Side-chain replacements in a nanobody against a Corynebacterium N-acetyltransferase

The site on this Corynebacterium N-acetyltransferase is a largely helical surface where aliphatic and aromatic side chains lie among amides and charged groups. A binder must cover the nonpolar patches without stripping water from polar groups for which it offers no partner. All structures and binding effects described here are computed, and none has been measured in the laboratory.

Target sequence: MRVVCCFLYKGLRCLSTPPPQTGQKPDTIRRKPMSEQKQNIEITHNEGQKRFVITVDSEAAGFASYVDGTDYRNFNHTVIKPEFRGRGLSSPLIQYALDDARTHGIRVHDSCSAVAHFINKNPEYAELKK

Starting nanobody (VHH): EVQLVESGGGQVETGGSLRLSCQASGSISSIKSMAWFRQRPGKEREFVATIFIDTNIKTYGSSVKGRFTISRDNAKSTVYLQMNSLKPEDTAVYYCYALGKRGVSWGQGTQVTVSS

Predicted complex (target, then binder):
């Protein structure tokens, strides 16, 4: 189960609005595991939305978002869409985002538990924290 | 404890191709991912491509998408960057990078020069 990060410090809340269960047909589409298919995985930095987006075959699969401070980025929300979970996508996404900060000389805060977990597992990234 | 040795840099004409190699040694079983970064003249070092060892997930920077391909051999000790359709703006020092359980390792860098 992939962590959907919630920062509950001040007024930020993670609410997923449940989809209406009105008798629409459930999704029963068979899916092959991602590791059995060669899929095009890309990560882009959307500076306007302040997020790094990971796509699978051009479909948005998740993002890592941040809020800018004076001279740091606070990574406060990381999402992998449910249909893309279990494929190991959060690590590439978070590493890309932290390496982008490193290469631009930007310090980070890791308010998102997924980012904090990544840094705990990869302590060389702890030097980026402000 | 991971050592990285890059090779394959050099000079090439616009539109040409070049393949960079990065040989890893030492504690290679601890490597989680390997990547290429580059530093263009007067610019900060930027991400080029990553390959994740466990999942074989490959990611690319937007400036090289469709032109560059990262790959690794079956022994998992060498990572390649195939660079096609090279442009003068691809001129840079290219660095191999490894993320492992014990931290980050960088190679010494190899110069790629694309002439017009």
């Amino acid at each position: 189960m992939r962590v959907v990060c919630c920062f509950l410090y001040k007024g930020l809340r993670c609410l997923s609005t449940p989809p209406p269960q009105t008798g629409q047909k459930p999704d029963t589409i068979r899916r092959k595991p991602m590791s059995e298919q060669k899929q095009n995985i890309e990560i882009t930095h959307n500076e306007g939305q302040k997020r790094f987006v990971i796509t699978v075959d051009s479909e948005a699969a998740g993002f890592a978002s941040y809020v800018d401070g004076t001279d740091y980025r606070n990574f406060n929300h990381t999402v992998i869409k449910p249909e893309f979970r279990g494929r190991g996508l959060s690590s590439p996404l978070i590493q890309y985002a932290l390496d982008d900060a490193r290469t631009h000389g930007i310090r980070v805060h890791d308010s998102c538990s997924a980012v904090a977990h990544f840094i705990n597992k990869n302590p060389e990234y702890a030097e980026l924290k402000k | 404890e991971v050592q990285l040795v890059e090779s394959g840099g050099g000079q090439v004409e616009t539109g040409g191709s070049l393949r960079l190699s990065c040989q890893a040694s030492g504690s290679i079983s601890s490597i989680k991912s390997m990547a290429w970064f580059r530093q263009r003249p007067g610019k900060e070092r930027e991400f080029v491509a990553t390959i994740f060892i466990d999942t074989n997930i490959k990611t690319y920077g937007s400036s090289v998408k469709g032109r560059f391909t990262i790959s690794r051999d079956n022994a998992k000790s060498t990572v390649y960057l195939q660079m096609n359709s090279l442009k003068p703006e691809d001129t840079a020092v290219y660095y191999c990078y490894a993320l492992g359980k014990r931290g980050v390792s960088w190679g010494q860098g190899t110069q790629v020069t694309v002439s017009s």

Residues are numbered sequentially along each chain, not by an antibody scheme. Each trial alters the template, meaning the best nanobody so far, and is compared with it.

Trial 1. Y97H replaces a CDR3 tyrosine that hydrogen-bonds to target Asp99 and Tyr125. In terms of predicted binding, it makes the nanobody superior to the template, and it is carried forward. His97 has no steady target contact, so the contacts do not explain the gain. A smaller polar ring may simply be easier to accommodate here.

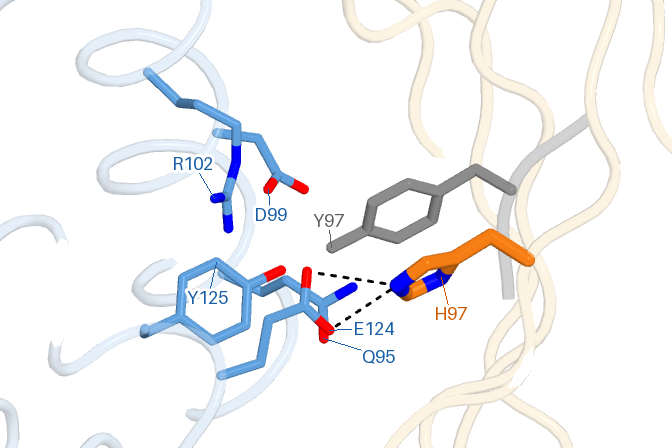
Y97H near target Asp99, Arg102 and Tyr125, with the old side chain gray, the new one orange and target residues blue. In every panel, a dashed line is a polar contact in that particular model; only those that persist from model to model count as bonds in the text.

Trial 2. T50L+F52L alters CDR2, where Thr50 grazes target Gln95 and Phe52 rests against target Ser91, Pro92 and Gln95. The variant is predicted to lose much of its affinity. No reliable bound arrangement emerges. Leucine may lack the flat face needed to cover this stretch of helix, although this trial cannot separate the two replacements.

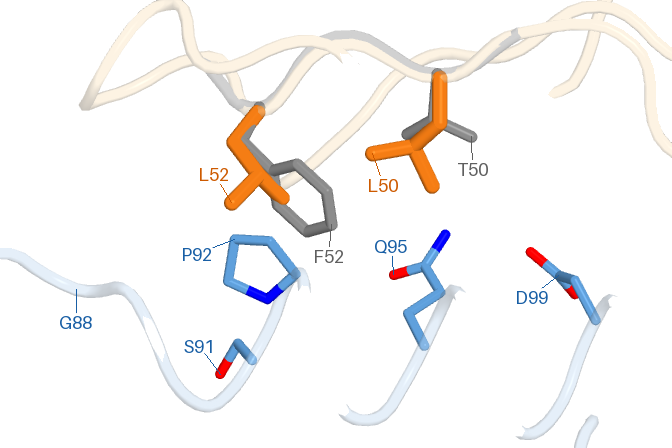
T50L+F52L overlaid on the template pose, near target Ser91, Pro92 and Gln95.

Trial 3. T55S+H97L changes Thr55 in CDR2, which brushes target Arg87 and Gly88, and His97, which has no persistent partner. The variant is modelled as a far worse binder than the template. It cannot be placed on the target with confidence. Lost polarity at binder position 97 or the missing methyl group at 55 could be responsible.

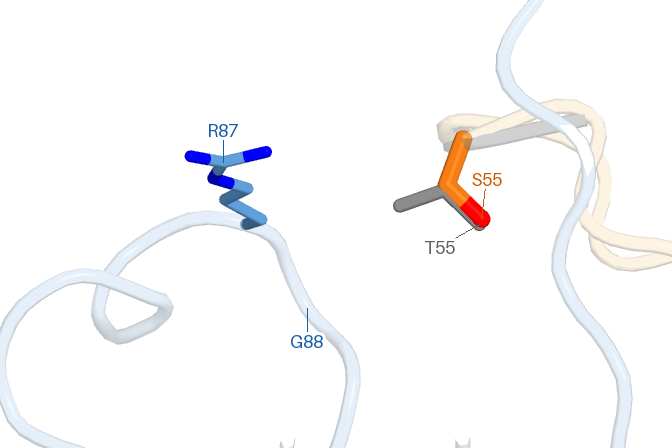
T55S overlaid on the template pose, near target Arg87 and Gly88.

Trial 4. F52Y+I57L adds a hydroxyl to the ring lying on target Ser91, Pro92 and Gln95, and moves the branch of Ile57, which meets target Ile41 and Pro92. The variant's computed binding falls far short of the template's. Its position on the target is uncertain. Both original residues touch the same proline, suggesting a close fit that even conservative replacements can disturb.

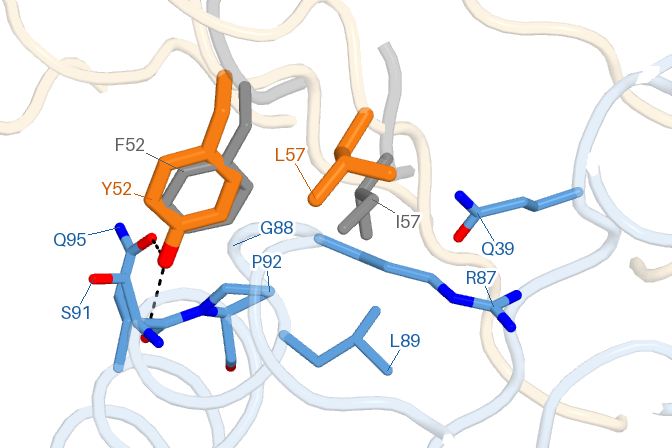
F52Y+I57L near target Gly88, Ser91, Pro92 and Gln95.

Trial 5. T50Q puts a longer amide side chain in place of the threonine that skims target Gln95. In its presence, predicted binding appears diminished. Gln50 nevertheless forms hydrogen bonds to target Gln95 and the backbone of target Pro92. These bonds may not repay the cost of dehydrating and immobilizing a flexible polar side chain.

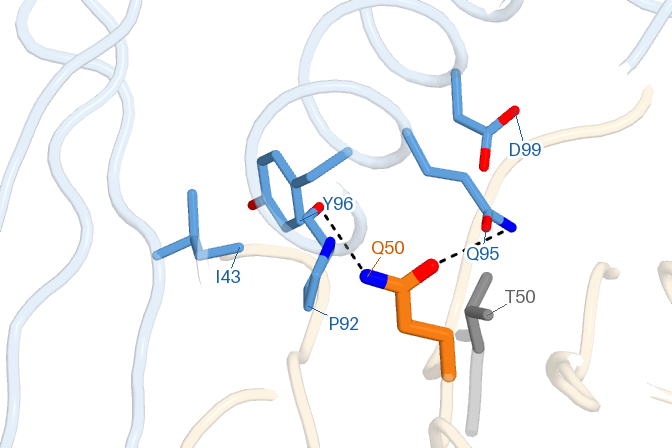
T50Q near target Pro92, Gln95 and Tyr96.

Trial 6. F52L alone exchanges the ring against target Ser91, Pro92 and Gln95 for a branched aliphatic group. Following this replacement, the modelled complex is far less stable. No dependable pose remains. The replacement is thus sufficient for a large loss, probably because leucine preserves hydrophobicity but not the broad surface that phenylalanine presents to proline.

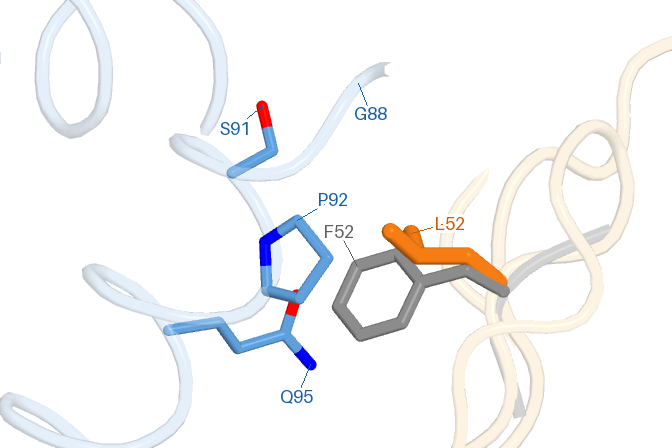
F52L overlaid on the template pose, near target Gly88, Ser91, Pro92 and Gln95.

Trial 7. F52L+K58R combines the same replacement over target Pro92 with a change to Lys58 in CDR2, which lightly touches target Ile41. For binding the target, the pair is predicted to make the nanobody far inferior to the template. The binding geometry is unresolved. Arginine keeps the positive charge and evidently does not compensate for the missing ring.

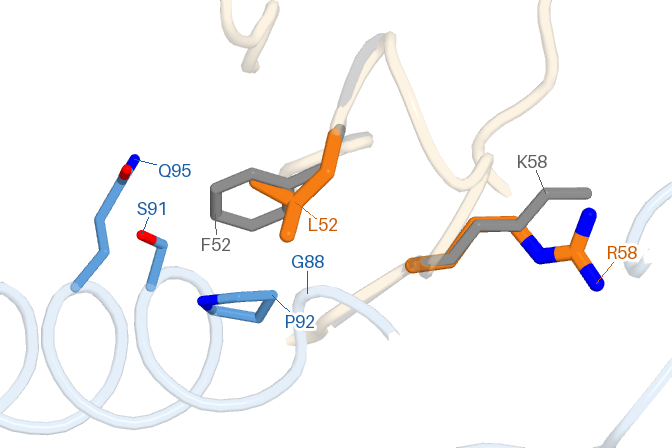
F52L+K58R overlaid on the template pose, near target Ser91, Pro92 and Gln95.

Trial 8. D54Q+V104H changes Asp54 in CDR2, which lacks a steady contact, and Val104 in CDR3, which leans on target Glu124. The variant gains predicted affinity and becomes the template, with His97 retained. Gln54 still has no lasting partner, while His104 lies against target Glu124. Histidine may suit this acidic neighbor better than valine, or removing a negative charge may help, but neither effect is isolated.

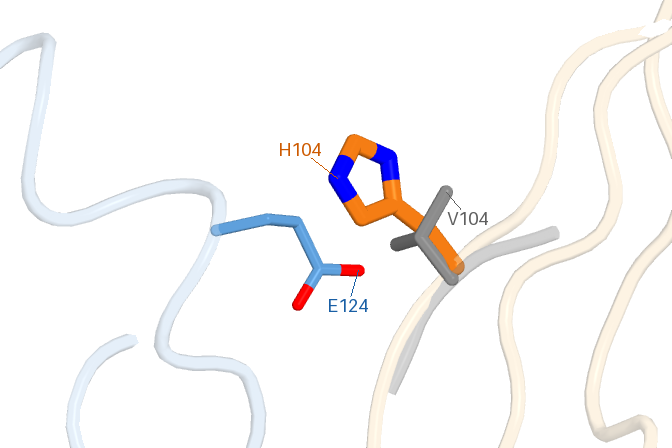
V104H beside target Glu124.

Trial 9. H97Y restores the starting tyrosine in place of a histidine without steady target contacts. The variant is computed to be a much worse binder than the template. Tyr97 now only grazes target Glu124 and Tyr125, and its original hydrogen bonds do not return. Together with trial 1, this suggests that the larger ring interferes with how CDR3 settles on the target.

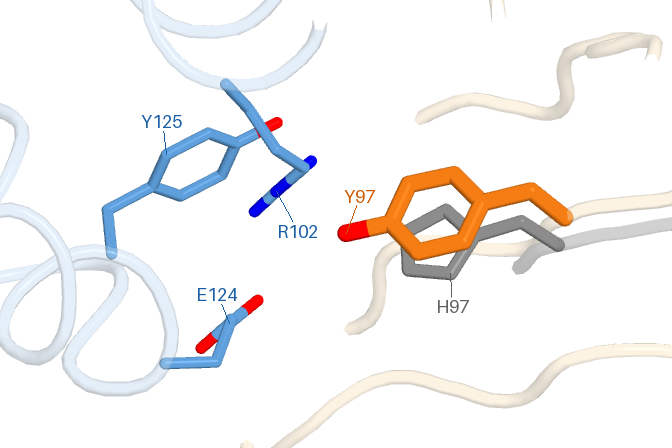
H97Y near target Arg102, Glu124 and Tyr125.

Trial 10. S33G+F52I alters Ser33 in CDR1, which hydrogen-bonds to target Gln95, and Phe52, which in this template covers target Pro92 and Gln95. Predicted binding greatly underperforms that of the template. No convincing complex is obtained. Glycine removes the bonding hydroxyl and isoleucine removes the ring, so either could loosen the hold on the same target glutamine.

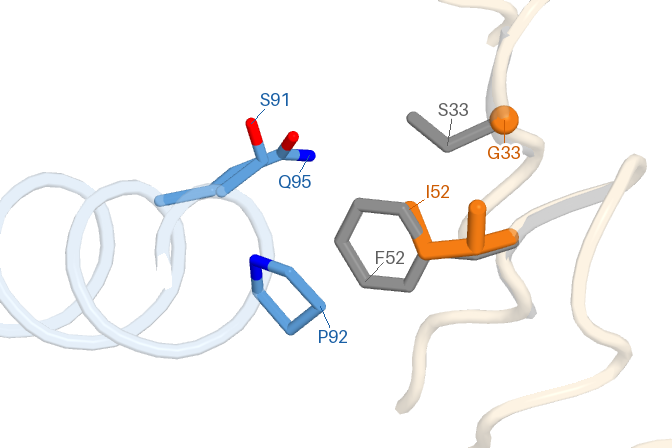
S33G+F52I overlaid on the template pose, near target Ser91, Pro92 and Gln95.

Trial 11. F52L+G100R replaces the ring on target Pro92 and Gln95 along with Gly100 in CDR3, which just reaches target Asn122. With both present, modelled binding appears sharply diminished. New contacts cannot be assigned reliably. Given trial 6, Leu52 could account for the loss, leaving the effect of Arg100 unknown.

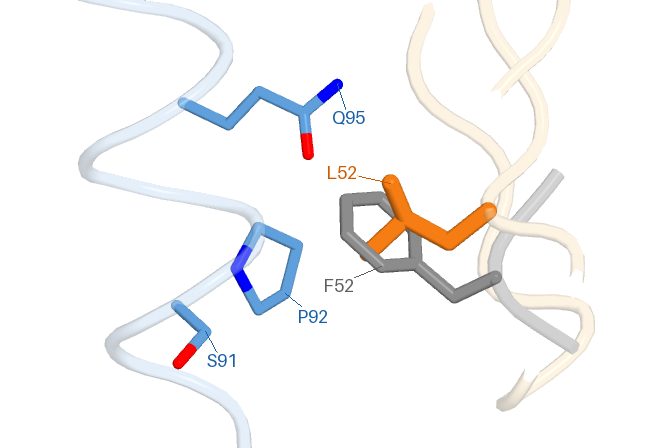
F52L near target Ser91, Pro92 and Gln95.

Trial 12. L99F+H104V enlarges Leu99 in CDR3, which sits against target Glu124 and Tyr125, and reverts His104, which also meets that glutamate. After these replacements, the complex is expected to be much less stable. It has no well-defined pose. Phenylalanine may crowd the site, and valine may undo part of the gain in trial 8, but their contributions cannot be separated.

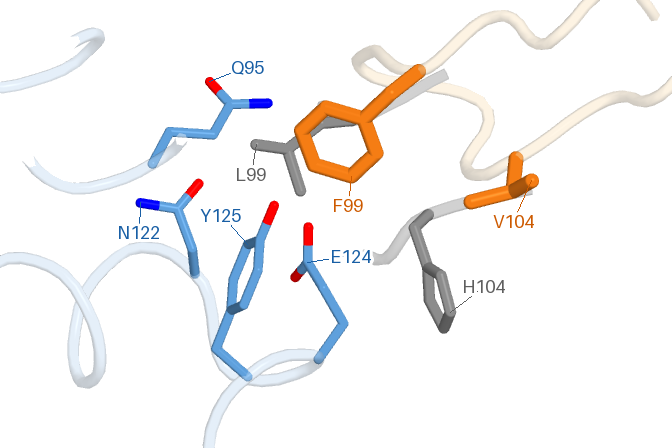
L99F+H104V near target Asn122, Glu124 and Tyr125.

Trial 13. K32P replaces the CDR1 lysine that hydrogen-bonds to target Asn122. In terms of computed binding, it leaves the nanobody far inferior to the template. No trustworthy placement is found. Proline cannot donate a hydrogen bond and also restricts the backbone, so both the contact and the loop's shape may suffer.

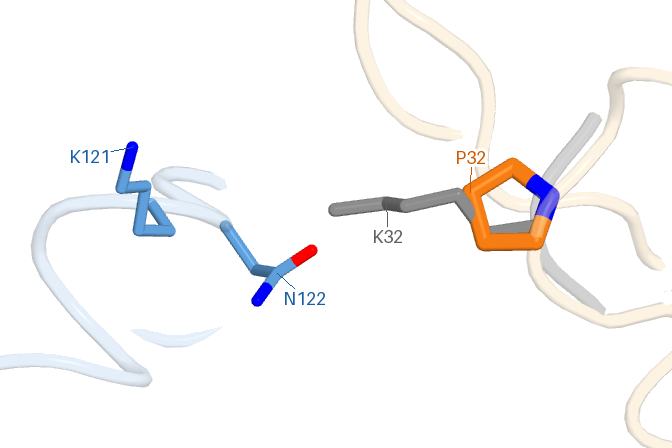
K32P overlaid on the template pose, near target Lys121 and Asn122.

Trial 14. T50I+F52W enlarges both Thr50, in marginal contact with target Gln95, and Phe52, which lies over target Pro92 and Gln95. The variant suffers a large loss of predicted affinity. Its bound orientation is undetermined. Tryptophan preserves aromatic character, but the added bulk at either position may exceed the room beside the target helix.

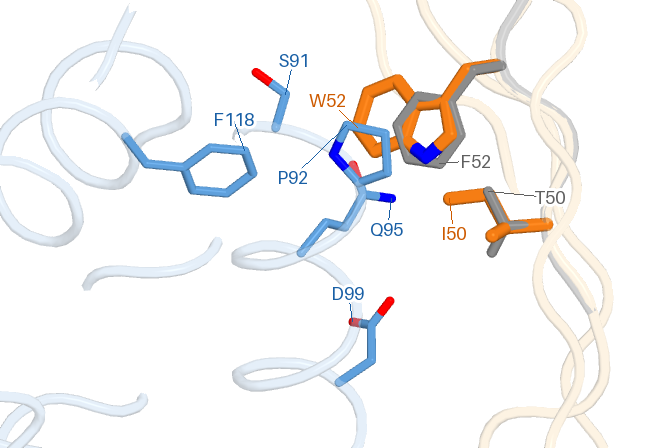
T50I+F52W overlaid on the template pose, near target Pro92, Gln95 and Phe118.

Trial 15. F52Y+K58L adds a hydroxyl to the ring on target Pro92 and Gln95 and removes the charge of Lys58, which skirts target Ile41. The variant is predicted to be a far poorer binder than the template. It adopts no clear binding mode. Tyr52 is shared with trial 4, which suggests a poorly accommodated hydroxyl, although tyrosine is not tested alone in either case.

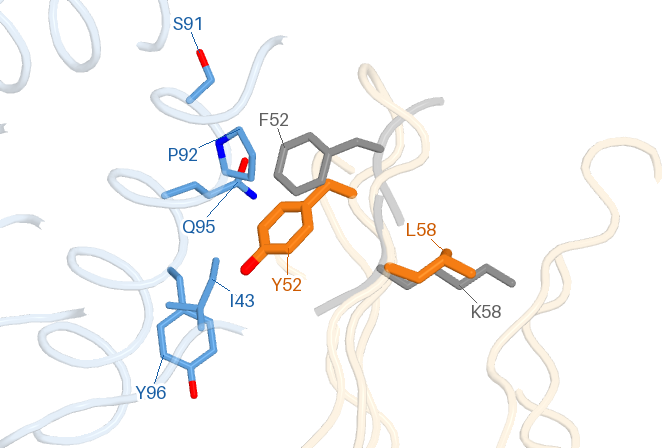
F52Y+K58L near target Ile43, Pro92, Gln95 and Tyr96.

Trial 16. K32H substitutes an imidazole side chain for the lysine bonded to target Asn122. The variant's modelled binding lags far behind the template's. Its contacts are too uncertain to describe. Since histidine lacks proline's backbone constraint, the losses with both point toward a need for lysine's reach or positive charge.

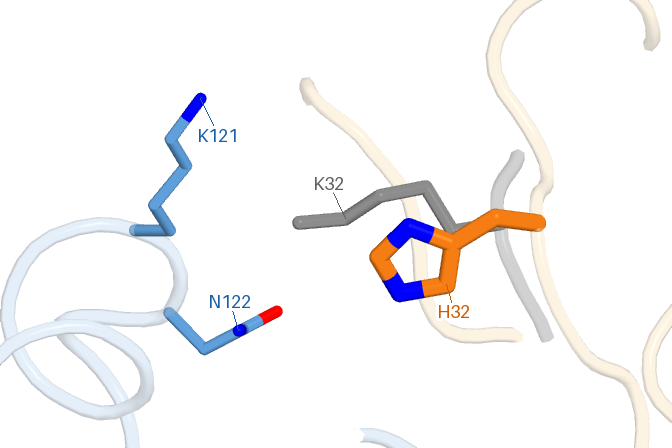
K32H near target Lys121 and Asn122.

Trial 17. L99I+K101R changes two CDR3 residues, Leu99 against target Glu124 and Tyr125, and Lys101 in glancing contact with target Lys121. In the presence of this pair, predicted binding appears enhanced, and both replacements are kept. Ile99 retains the same partners, while Arg101 has no steady contact. Isoleucine's branching may fit better, or repulsion from target Lys121 may ease, but the contacts do not decide between these explanations.

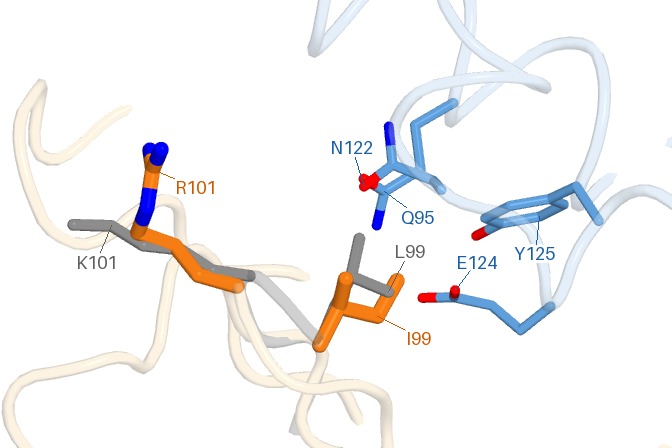
L99I+K101R near target Asn122, Glu124 and Tyr125.

The best design overall is that of trial 17, carrying D54Q+Y97H+L99I+K101R+V104H. Its predicted binding is far better than that of the starting nanobody, and its interface is modelled with moderate confidence.

Final nanobody: EVQLVESGGGQVETGGSLRLSCQASGSISSIKSMAWFRQRPGKEREFVATIFIQTNIKTYGSSVKGRFTISRDNAKSTVYLQMNSLKPEDTAVYYCHAIGRRGHSWGQGTQVTVSS

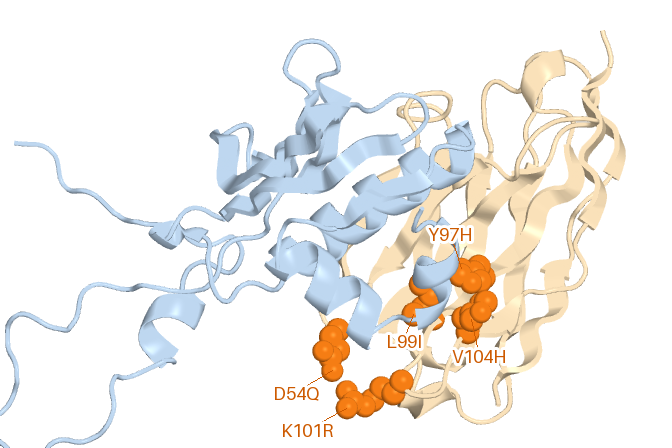
The whole final complex, with the target pale blue, the binder pale orange and side chains that differ from the start shown as orange spheres.

The predictions favor a binder that keeps Phe52 against target Ser91, Pro92 and Gln95, with Ile57 alongside on target Ile41 and Pro92. Every variant lacking that phenylalanine fares far worse, although only leucine is tested alone. In CDR1, they favor the long, cationic Lys32 bonded to target Asn122, and the small polar Ser33 keeps its bond to target Gln95. In CDR3, the preferred combination has a compact polar His97, an aliphatic Ile99 on target Glu124 and Tyr125, and His104 on target Glu124. The evidence for binder Ile99 and His104, like that for Gln54 and Arg101, comes only from paired replacements.

The framework completes the modelled interface, though no trial tests its preferences. Binder Phe37, Glu46 and Phe47 together cover target Tyr96, Asp99 and Thr103, while binder Thr59, Tyr60 and Lys65 engage target Ile43 and Tyr96.

On the binder, the predictions argue against resizing or hydroxylating the ring at 52, proline or histidine at 32, tyrosine at 97 and glutamine at 50. At these last two positions, they prefer a smaller side chain even where a larger one can form hydrogen bonds to the target.